The target was a CheY-like chemotaxis protein from Flavobacteriales.

Target sequence: MSYHRILQIDDDSDDCELFLEALEAVSTVNYTAIYNPIEALRKLLQKEIEPDIIFLDLNMPIMSGIEFLTEIKKDIKLREIPIIIYSTSQLEDIIREAKEYGAQDFISKPNNFNELKNILKQYVVAD

Starting antibody Fv, numbered sequentially along each chain: VH: QVQLVQSGAEVKKPGASVKVSCKAFGYTFTDHTMHWVRQAPGQGLEWVGWIYPELDITNYAQKFQGRVTMTRDTSISTAYMELSRLRSDDTAVYYCARDNDDYYPLDIWGQGTMVTVSS VL: DIQMTQSPSSVSASVGDRVTIACRASESIRSYLNWYQQRPGKAPQLLIYAASSLESGVPSRFSGSGSGTDFTLTINSLQPEDFATYYCQQAKFVPYTFGGGTKLEIK

A model of the two together, with the target as the first chain:
């Protein structure tokens, strides 16, 4: 379980910058951030980007993370890509809904940079 | 010059359907999400939904789910909104409006189409 | 849905006056707040996007401020063409929601 091509979809550029800083502290993997979920969906469908894992925010303009999950799961190849929800929410019903729509995991955005680094090691550092 | 031109006013009876068109000029129609917003006489603005023409993806306000259908014809750069099972409280001016990537404002609006539903 | 509360609902002012219109969101929308002007019988027109960014072609007497939940539109030195209805609108969450409007009337 070691991923090499990370896509983060999140409209908050500060959260993307923090995520990248933590990711670079623990790995040398390929990273792409896309702030607009419709742009992300188009690029994925047209194979302009080919991640092996996606970190997805829920509360985004124009298309929520749940709506994004619904669209990506319609595609026979894209639905195989692991999607990890990375969101400020801690509500159990939101977590359950995300997993019902096919999210592989749900991570509440941590308040601590070291905690974020430890979480990311689970995805990008080989055992 | 960028503009959106809508079809003319419609008068309908309750239970009927209406289909409003919105033709885009002066920009690449498929590059932008198209929104529909309505305004009842003397009232504020109400978002109906959007269509993304490139991928034919739609998103409707819950209030309209099951009654509204948004479509497009990319060969003539035209978006459509169809509202079924019309009621008197559907009487409004219906606007199409283009969004923009940067904070998603509705930067170009059509002139509006008055739809009147009367028994 | 995000509730947008706009105040005042109407204001009377004279040419040359300064007017301030407030808009409050029911939860944080960061800077995803837009302002529109609607003249009688016309479609709305974008004035301000991203809370404070002036749309191209809009006079500099219009300005926007705020972030999070509390936002303000300010019109300095009112002109005759500024007598219209003004709407705020949040674009952070679907569905888009609008404030109830502020009608600016000549005194």
């Amino acid at each position: 379980m070691s991923y090499h091509r990370i896509l983060q979809i999140d409209d908050d550029s500060d959260d993307c910058e923090l995520f990248l800083e933590a990711l670079e502290a623990v790995s040398t993997v390929n990273y792409t951030a896309i702030y607009n979920p419709i742009e992300a969906l188009r690029k994925l469908l047209q194979k302009e980007i080919e991640p092996d894992i996606i970190f997805l925010d829920l509360n985004m303009p124009i298309m929520s993370g749940i709506e994004f999950l619904t669209e990506i799961k319609k595609d026979i190849k894209l639905r195989e890509i692991p999607i990890i929800i990375y969101s400020t929410s801690q509500l159990e019903d939101i977590i359950r809904e995300a997993k019902e729509y096919g999210a592989q995991d749900f991570i509440s955005k941590p308040n601590n940079f070291n905690e974020l680094k430890n979480i990311l090691k689970q995805y990008v550092v080989a055992d | 010059q960028v503009q959106l031109v809508q079809s003319g006013a419609e008068v309908k009876k309750p239970g009927a359907s209406v289909k409003v068109s919105c033709k885009a000029f002066g920009y690449t129609f498929t590059d932008h999400t198209m929104h529909w917003v309505r305004q009842a006489p003397g009232q504020g603005l109400e978002w109906v939904g959007w269509i993304y023409p490139e991928l034919d993806i739609t998103n409707y306000a819950q209030k309209f789910q099951g009654r509204v259908t948004m479509t497009r014809d990319t060969s003539i750069s035209t978006a459509y909104m169809e509202l079924s099972r019309l009621r008197s409280d559907d009487t409004a001016v219906y606007y199409c409006a283009r969004d923009n990537d940067d904070y998603y404002p509705l930067d170009i609006w059509g002139q509006g189409t008055m739809v009147t539903v009367s028994s | 849905d995000i509730q947008m509360t706009q105040s005042p609902s109407s204001v009377s002012a004279s040419v040359g006056d300064r007017v301030t219109i407030a808009c409050r969101a029911s939860e944080s929308i960061r800077s995803y707040l837009n302002w529109y002007q609607q003249r009688p019988g016309k479609a709305p027109q974008l004035l301000i996007y991203a809370a404070s960014s002036l749309e191209s072609g809009v006079p500099s007497r219009f300005s926007g401020s705020g972030s999070g939940t509390d936002f303000t539109l300010t019109i300095n030195s009112l002109q005759p063409e500024d007598f219209a209805t003004y709407y705020c609108q949040q674009a952070k969450f679907v569905p888009y929601t609008f404030g109830g409007g502020t009608k600016l009337e000549i005194k």

Every structure and outcome here was predicted by computer, and none was tested in the laboratory.

## Design 1

We began with heavy-chain Y104F, in CDR-H3, and computed binding went up. Phenylalanine rested against the target's Asn36, Pro61 and Ile62 just as tyrosine had, while light-chain Lys92 lost contact with Pro61. The hydroxyl seemed dispensable, although these contacts did not explain the gain. This design became the template, the best so far and the basis for further replacements.

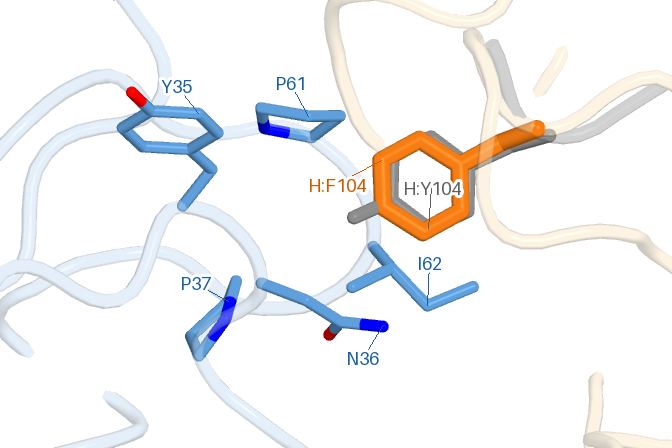
Heavy-chain Y104F, with the old side chain gray, the new one orange, and target residues including Asn36, Pro61 and Ile62 blue. Here and below, any dashes link polar atoms that lie close in one sampled model; the description keeps to bonds found in a majority of the models.

## Design 2

Heavy-chain I57Y and N59H came together with light-chain A91M and F93N, and the design ranked far lower. In the template's CDR-H2, Ile57 had leaned on target Glu71, and heavy-chain Asn59 had hydrogen-bonded to target Glu67. The variant could not be placed reliably on the target, so no single replacement could be blamed. We kept none.

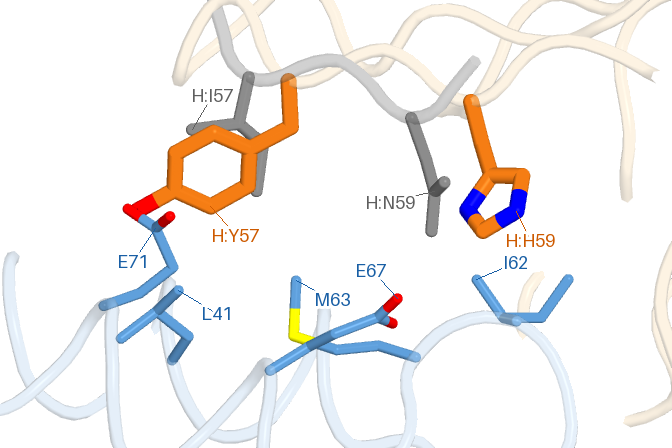
Heavy-chain I57Y and N59H near target Met63, Glu67 and Glu71.

## Design 3

With heavy-chain L55Y, in CDR-H2, predicted affinity fell. Leucine had nestled against the target's helical Leu41, Arg42 and Leu45. Tyrosine kept only Leu45 and hydrogen-bonded to target Gln46, which lost its bond to heavy-chain Glu54. Heavy-chain Trp50 also lost contact with target Ile38. The larger ring probably fitted this helix less well, and leucine stayed.

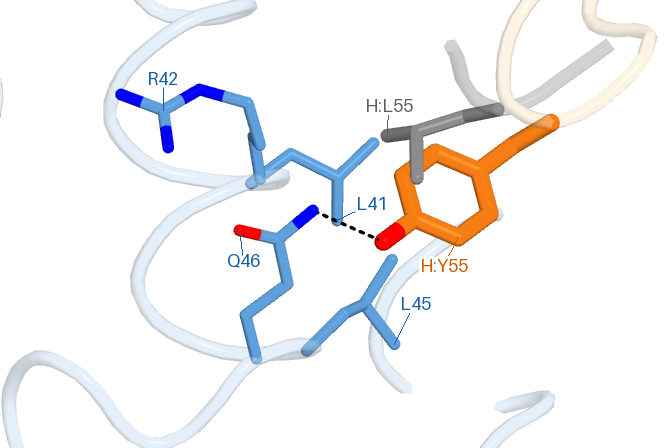
Heavy-chain L55Y beside target Leu41, Arg42, Leu45 and Gln46.

## Design 4

Heavy-chain T33Q, in CDR-H1, was predicted to be neutral. Threonine had only grazed the target's Ile38 and Ile62, whereas the longer glutamine settled against both. Perhaps the cost of placing a polar amide beside hydrophobic residues offset the added contact. The template was unchanged.

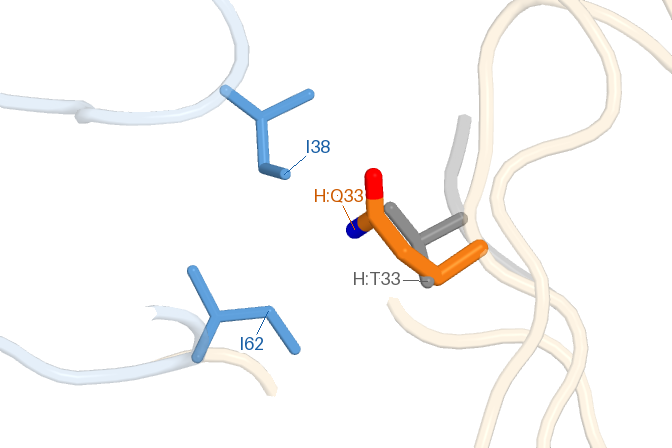
Heavy-chain T33Q with target Ile38 and Ile62.

## Design 5

Light-chain Y32R, in CDR-L1, sent computed binding sharply down. Tyrosine had hydrogen-bonded to target Asp11 and lain against target Pro61. Arginine made a salt bridge to Asp11 and bonded to its backbone, but gave up the proline. Meanwhile, light-chain Arg30 switched its salt bridge from Asp11 to target Asp15, and light-chain Tyr96 picked up Pro61. Apparently these changes could not substitute for tyrosine's ring against the proline, and we kept Tyr32.

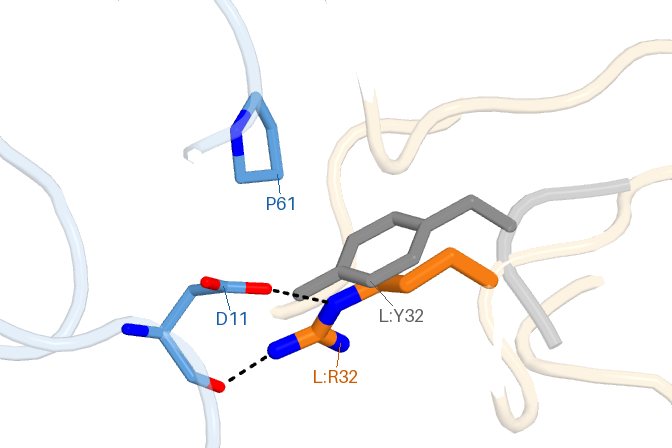
Light-chain Y32R with target Asp11 and Pro61.

## Design 6

Heavy-chain W50R, in CDR-H2, ranked lower. Like tryptophan, arginine touched target Ile62 and hydrogen-bonded to its backbone, but it traded contact with target Ile38 for a salt bridge to target Glu67. Heavy-chain Ile57 also gained contact with target Met63. The broad indole probably covered the two isoleucines better than a slender, charged side chain could. Tryptophan remained.

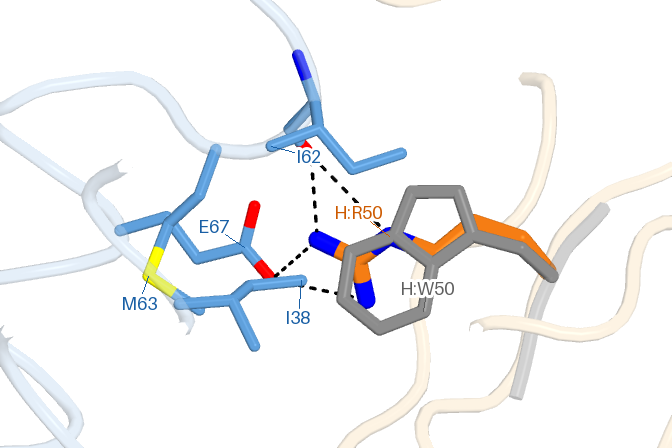
Heavy-chain W50R among target Ile38, Ile62, Met63 and Glu67.

## Design 7

When heavy-chain D99A and F104N were combined with light-chain K92R and F93Q, predicted affinity fell steeply. These replacements altered both CDR3 loops, where Phe104 had covered target Asn36, Pro61 and Ile62, and Lys92 had paired with target Asp11. No trustworthy arrangement of the complex emerged, leaving the cause unresolved, and the template stood.

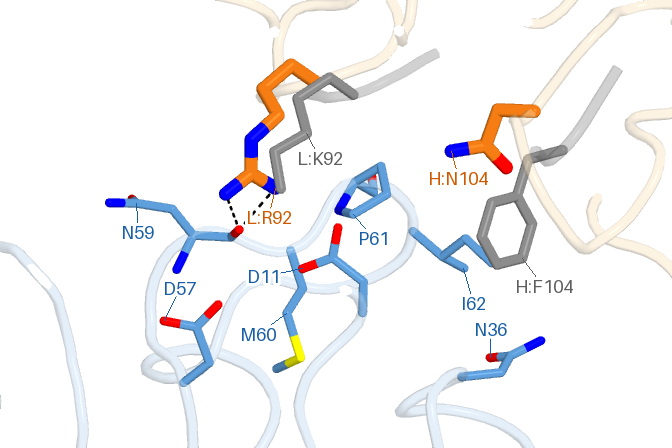
Light-chain K92R and heavy-chain F104N near target Asp11, Asn36, Asn59, Pro61 and Ile62.

## Design 8

Heavy-chain D99L, in CDR-H3, was predicted to be beneficial. Aspartate had scarcely reached target Ile62, while leucine packed against it. Burying a carboxylate beside a hydrocarbon is costly, so a nonpolar side chain plausibly suited this spot better. The template now carried Leu99 along with Phe104.

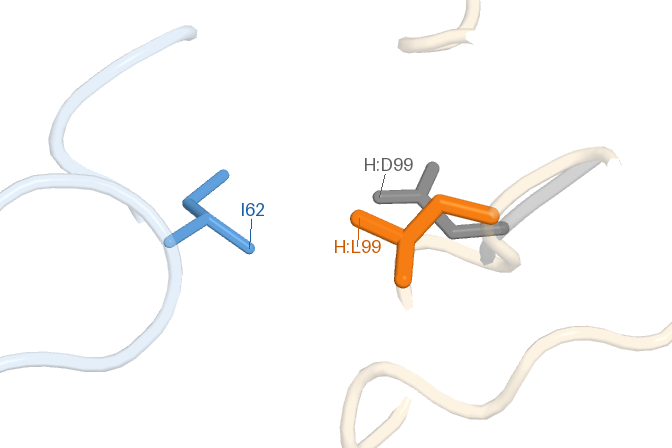
Heavy-chain D99L beside target Ile62.

## Design 9

Heavy-chain D101N, also in CDR-H3, left computed binding about level. Aspartate had brushed target Asn36, and the new asparagine hydrogen-bonded to that residue through its own backbone. Neither the bond nor the removal of charge seemed to count for much, and the template stayed as it was.

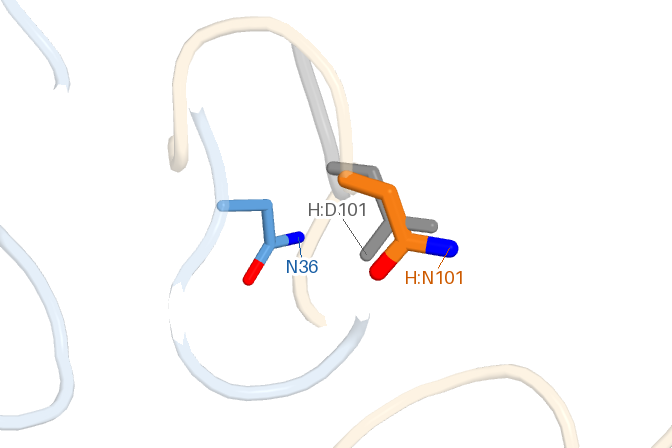
Heavy-chain D101N next to target Asn36.

## Design 10

With light-chain F93L, in CDR-L3, the design ranked about the same. Both phenylalanine and leucine lay against the target's Asn59, suggesting that this contact did not require an aromatic ring. We continued from the same template.

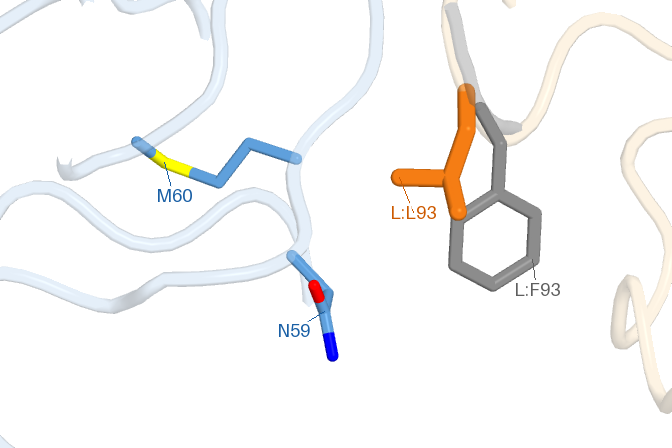
Light-chain F93L with target Asn59 and Met60.

## Design 11

Heavy-chain Y52T with light-chain Y32S, A91T and F93M was predicted to be strongly deleterious. The set removed three aromatic rings, which had met target Ile38, Pro61 and Asn59. Lost packing may have contributed, but the modelled complex was too uncertain to show new contacts, and the effects could not be separated. The set was dropped.

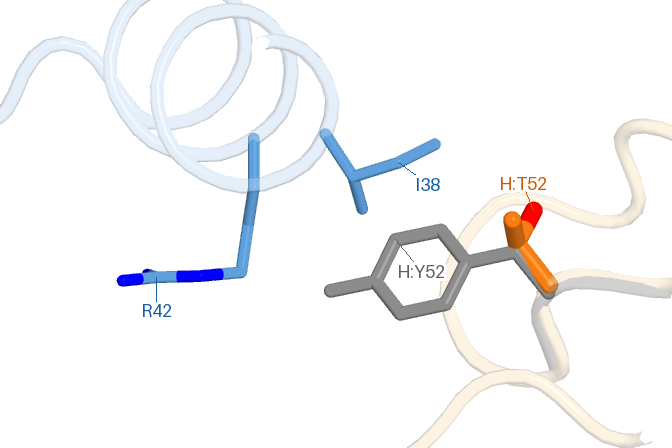
Heavy-chain Y52T near target Ile38 and Arg42, with the variant laid onto the template's pose.

## Design 12

On its own, heavy-chain F104N made predicted affinity fall sharply. Phenylalanine had spanned the target's Asn36, Pro61 and Ile62, but the small, polar asparagine reached only Ile62. Since tyrosine had also covered the whole patch, a large ring seemed to be the useful feature. We retained Phe104.

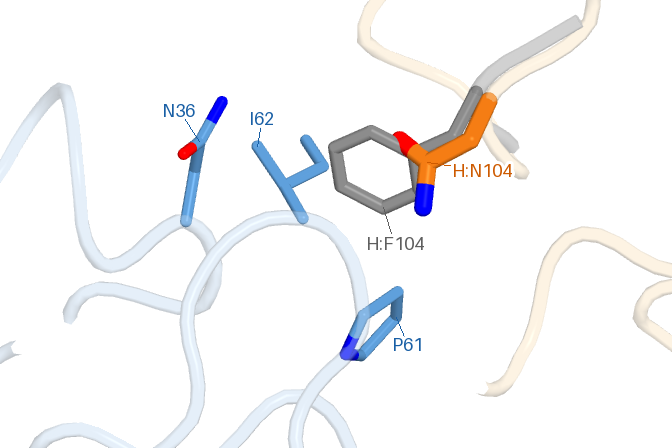
Heavy-chain F104N with target Asn36, Pro61 and Ile62.

## Design 13

Light-chain K92W, in CDR-L3, ranked much lower. Lysine had formed a salt bridge with target Asp11 and a hydrogen bond to the backbone of target Asn59. Tryptophan made neither, instead resting on target Asn59 and Pro61. Packing seemed a poor substitute for a flexible, positively charged hydrogen-bond donor near this acidic loop. The template kept lysine.

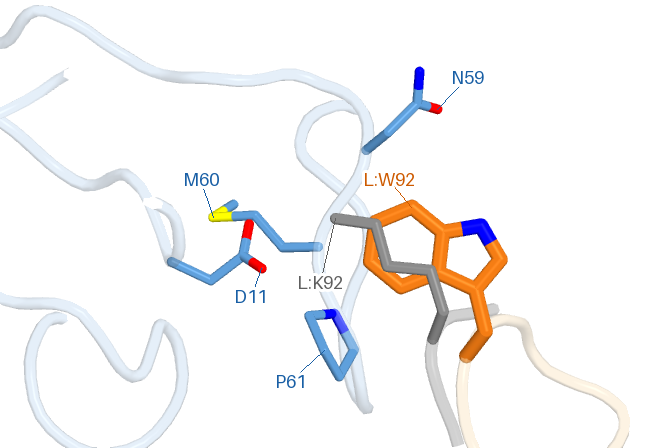
Light-chain K92W among target Asp11, Asn59, Met60 and Pro61.

## Design 14

Heavy-chain D101N was joined by light-chain R30K, K92R and F93L, and computed binding went up. In CDR-L1, Arg30 had formed a salt bridge with target Asp11 and touched target Asp12, whereas Lys30 paired with Asp12. Light-chain Arg92 lacked its predecessor's bridge to Asp11, but kept the bond to target Asn59's backbone and also packed against that residue. Light-chain Leu93 preserved its position's contact with Asn59, and heavy-chain Asn101 only skimmed target Asn36.

D101N and F93L had each been neutral alone, which hinted at the two basic replacements or a combined effect, though neither R30K nor K92R was tested alone. All four entered the template.

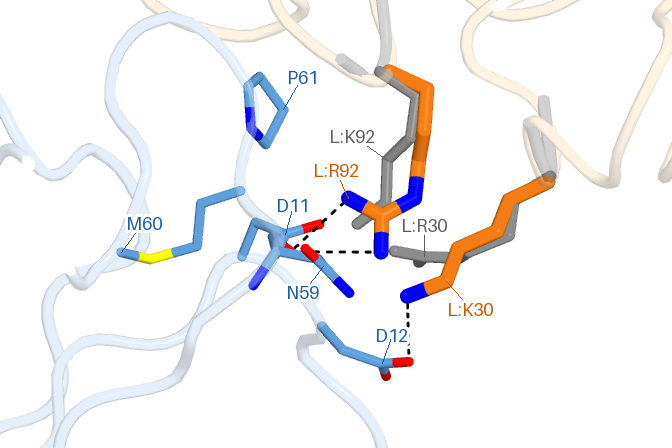
Light-chain K92R and R30K near target Asp11, Asp12 and Asn59.

## Design 15

After light-chain Y32W, predicted affinity fell. Tryptophan preserved the contact with target Pro61 but lost tyrosine's hydrogen bond to target Asp11. Arginine had earlier done the reverse, holding the aspartate and losing the proline. Tyrosine probably suited this position because it served both, and it stayed.

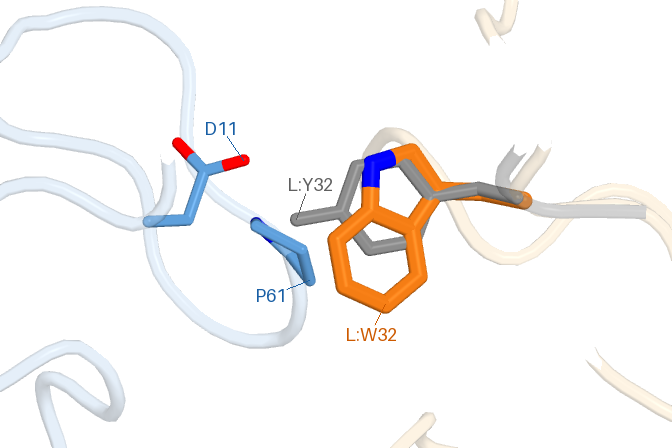
Light-chain Y32W beside target Asp11 and Pro61.

## Design 16

Combining heavy-chain T33S and I57Q with light-chain Y32W and V94I gave a design that ranked far lower. In the template, heavy-chain Ile57 had touched target Glu71, and light-chain Val94 had touched target Ile62. The variant's position on the target was too uncertain to interpret. Y32W had lowered computed binding by itself, but its share of this larger drop was unknown. Nothing was carried forward.

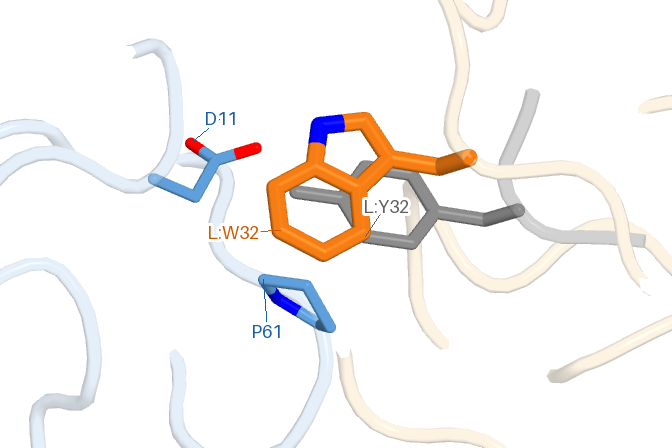
Light-chain Y32W, one replacement in this design, with target Asp11 and Pro61.

## What the predictions favored

Design 14 was the best overall and ranked far higher than the starting antibody. It carried heavy-chain D99L, D101N and Y104F, and light-chain R30K, K92R and F93L, and its interface was predicted with confidence.

Final sequence: VH: QVQLVQSGAEVKKPGASVKVSCKAFGYTFTDHTMHWVRQAPGQGLEWVGWIYPELDITNYAQKFQGRVTMTRDTSISTAYMELSRLRSDDTAVYYCARLNNDYFPLDIWGQGTMVTVSS VL: DIQMTQSPSSVSASVGDRVTIACRASESIKSYLNWYQQRPGKAPQLLIYAASSLESGVPSRFSGSGSGTDFTLTINSLQPEDFATYYCQQARLVPYTFGGGTKLEIK

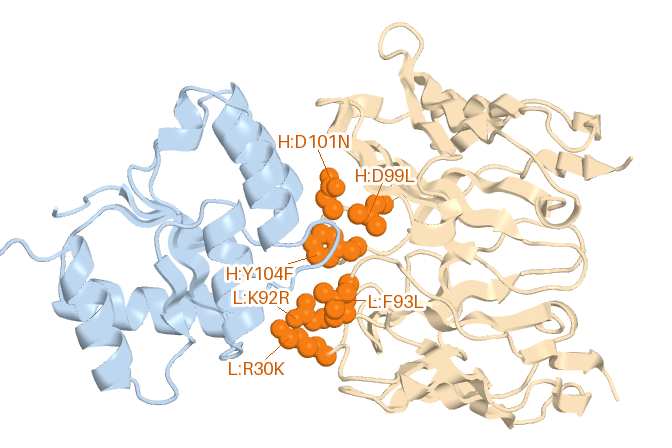
The whole final complex, with the target pale blue, the binder pale orange and the side chains that differ from the start as orange spheres.

The predictions favored hydrophobic cover over the target's Ile38, Pro61 and Ile62, supplied by aromatic heavy-chain Trp50 and Phe104 and aliphatic Leu99. Against the target helix bearing Leu41, Arg42 and Leu45, they preferred leucine to tyrosine at heavy-chain position 55. Heavy-chain Tyr52, Glu54, Ile57 and Asn59 and light-chain Val94 added contacts but were never varied alone.

Near the target's acidic Asp11 and Asp12, the predictions favored light-chain Tyr32, with both its ring and its hydroxyl, and a basic residue at light-chain position 92 that could bond to the backbone of target Asn59. Light-chain position 30 stayed basic throughout, while light-chain position 93 and heavy-chain positions 33 and 101 tolerated modest change.

They disfavored trading the central rings for charged or small polar side chains, and giving up hydrogen bonds for tryptophan's bulk. A new salt bridge or hydrogen bond did not raise predicted affinity when it came at the expense of packing on the target's hydrophobic residues.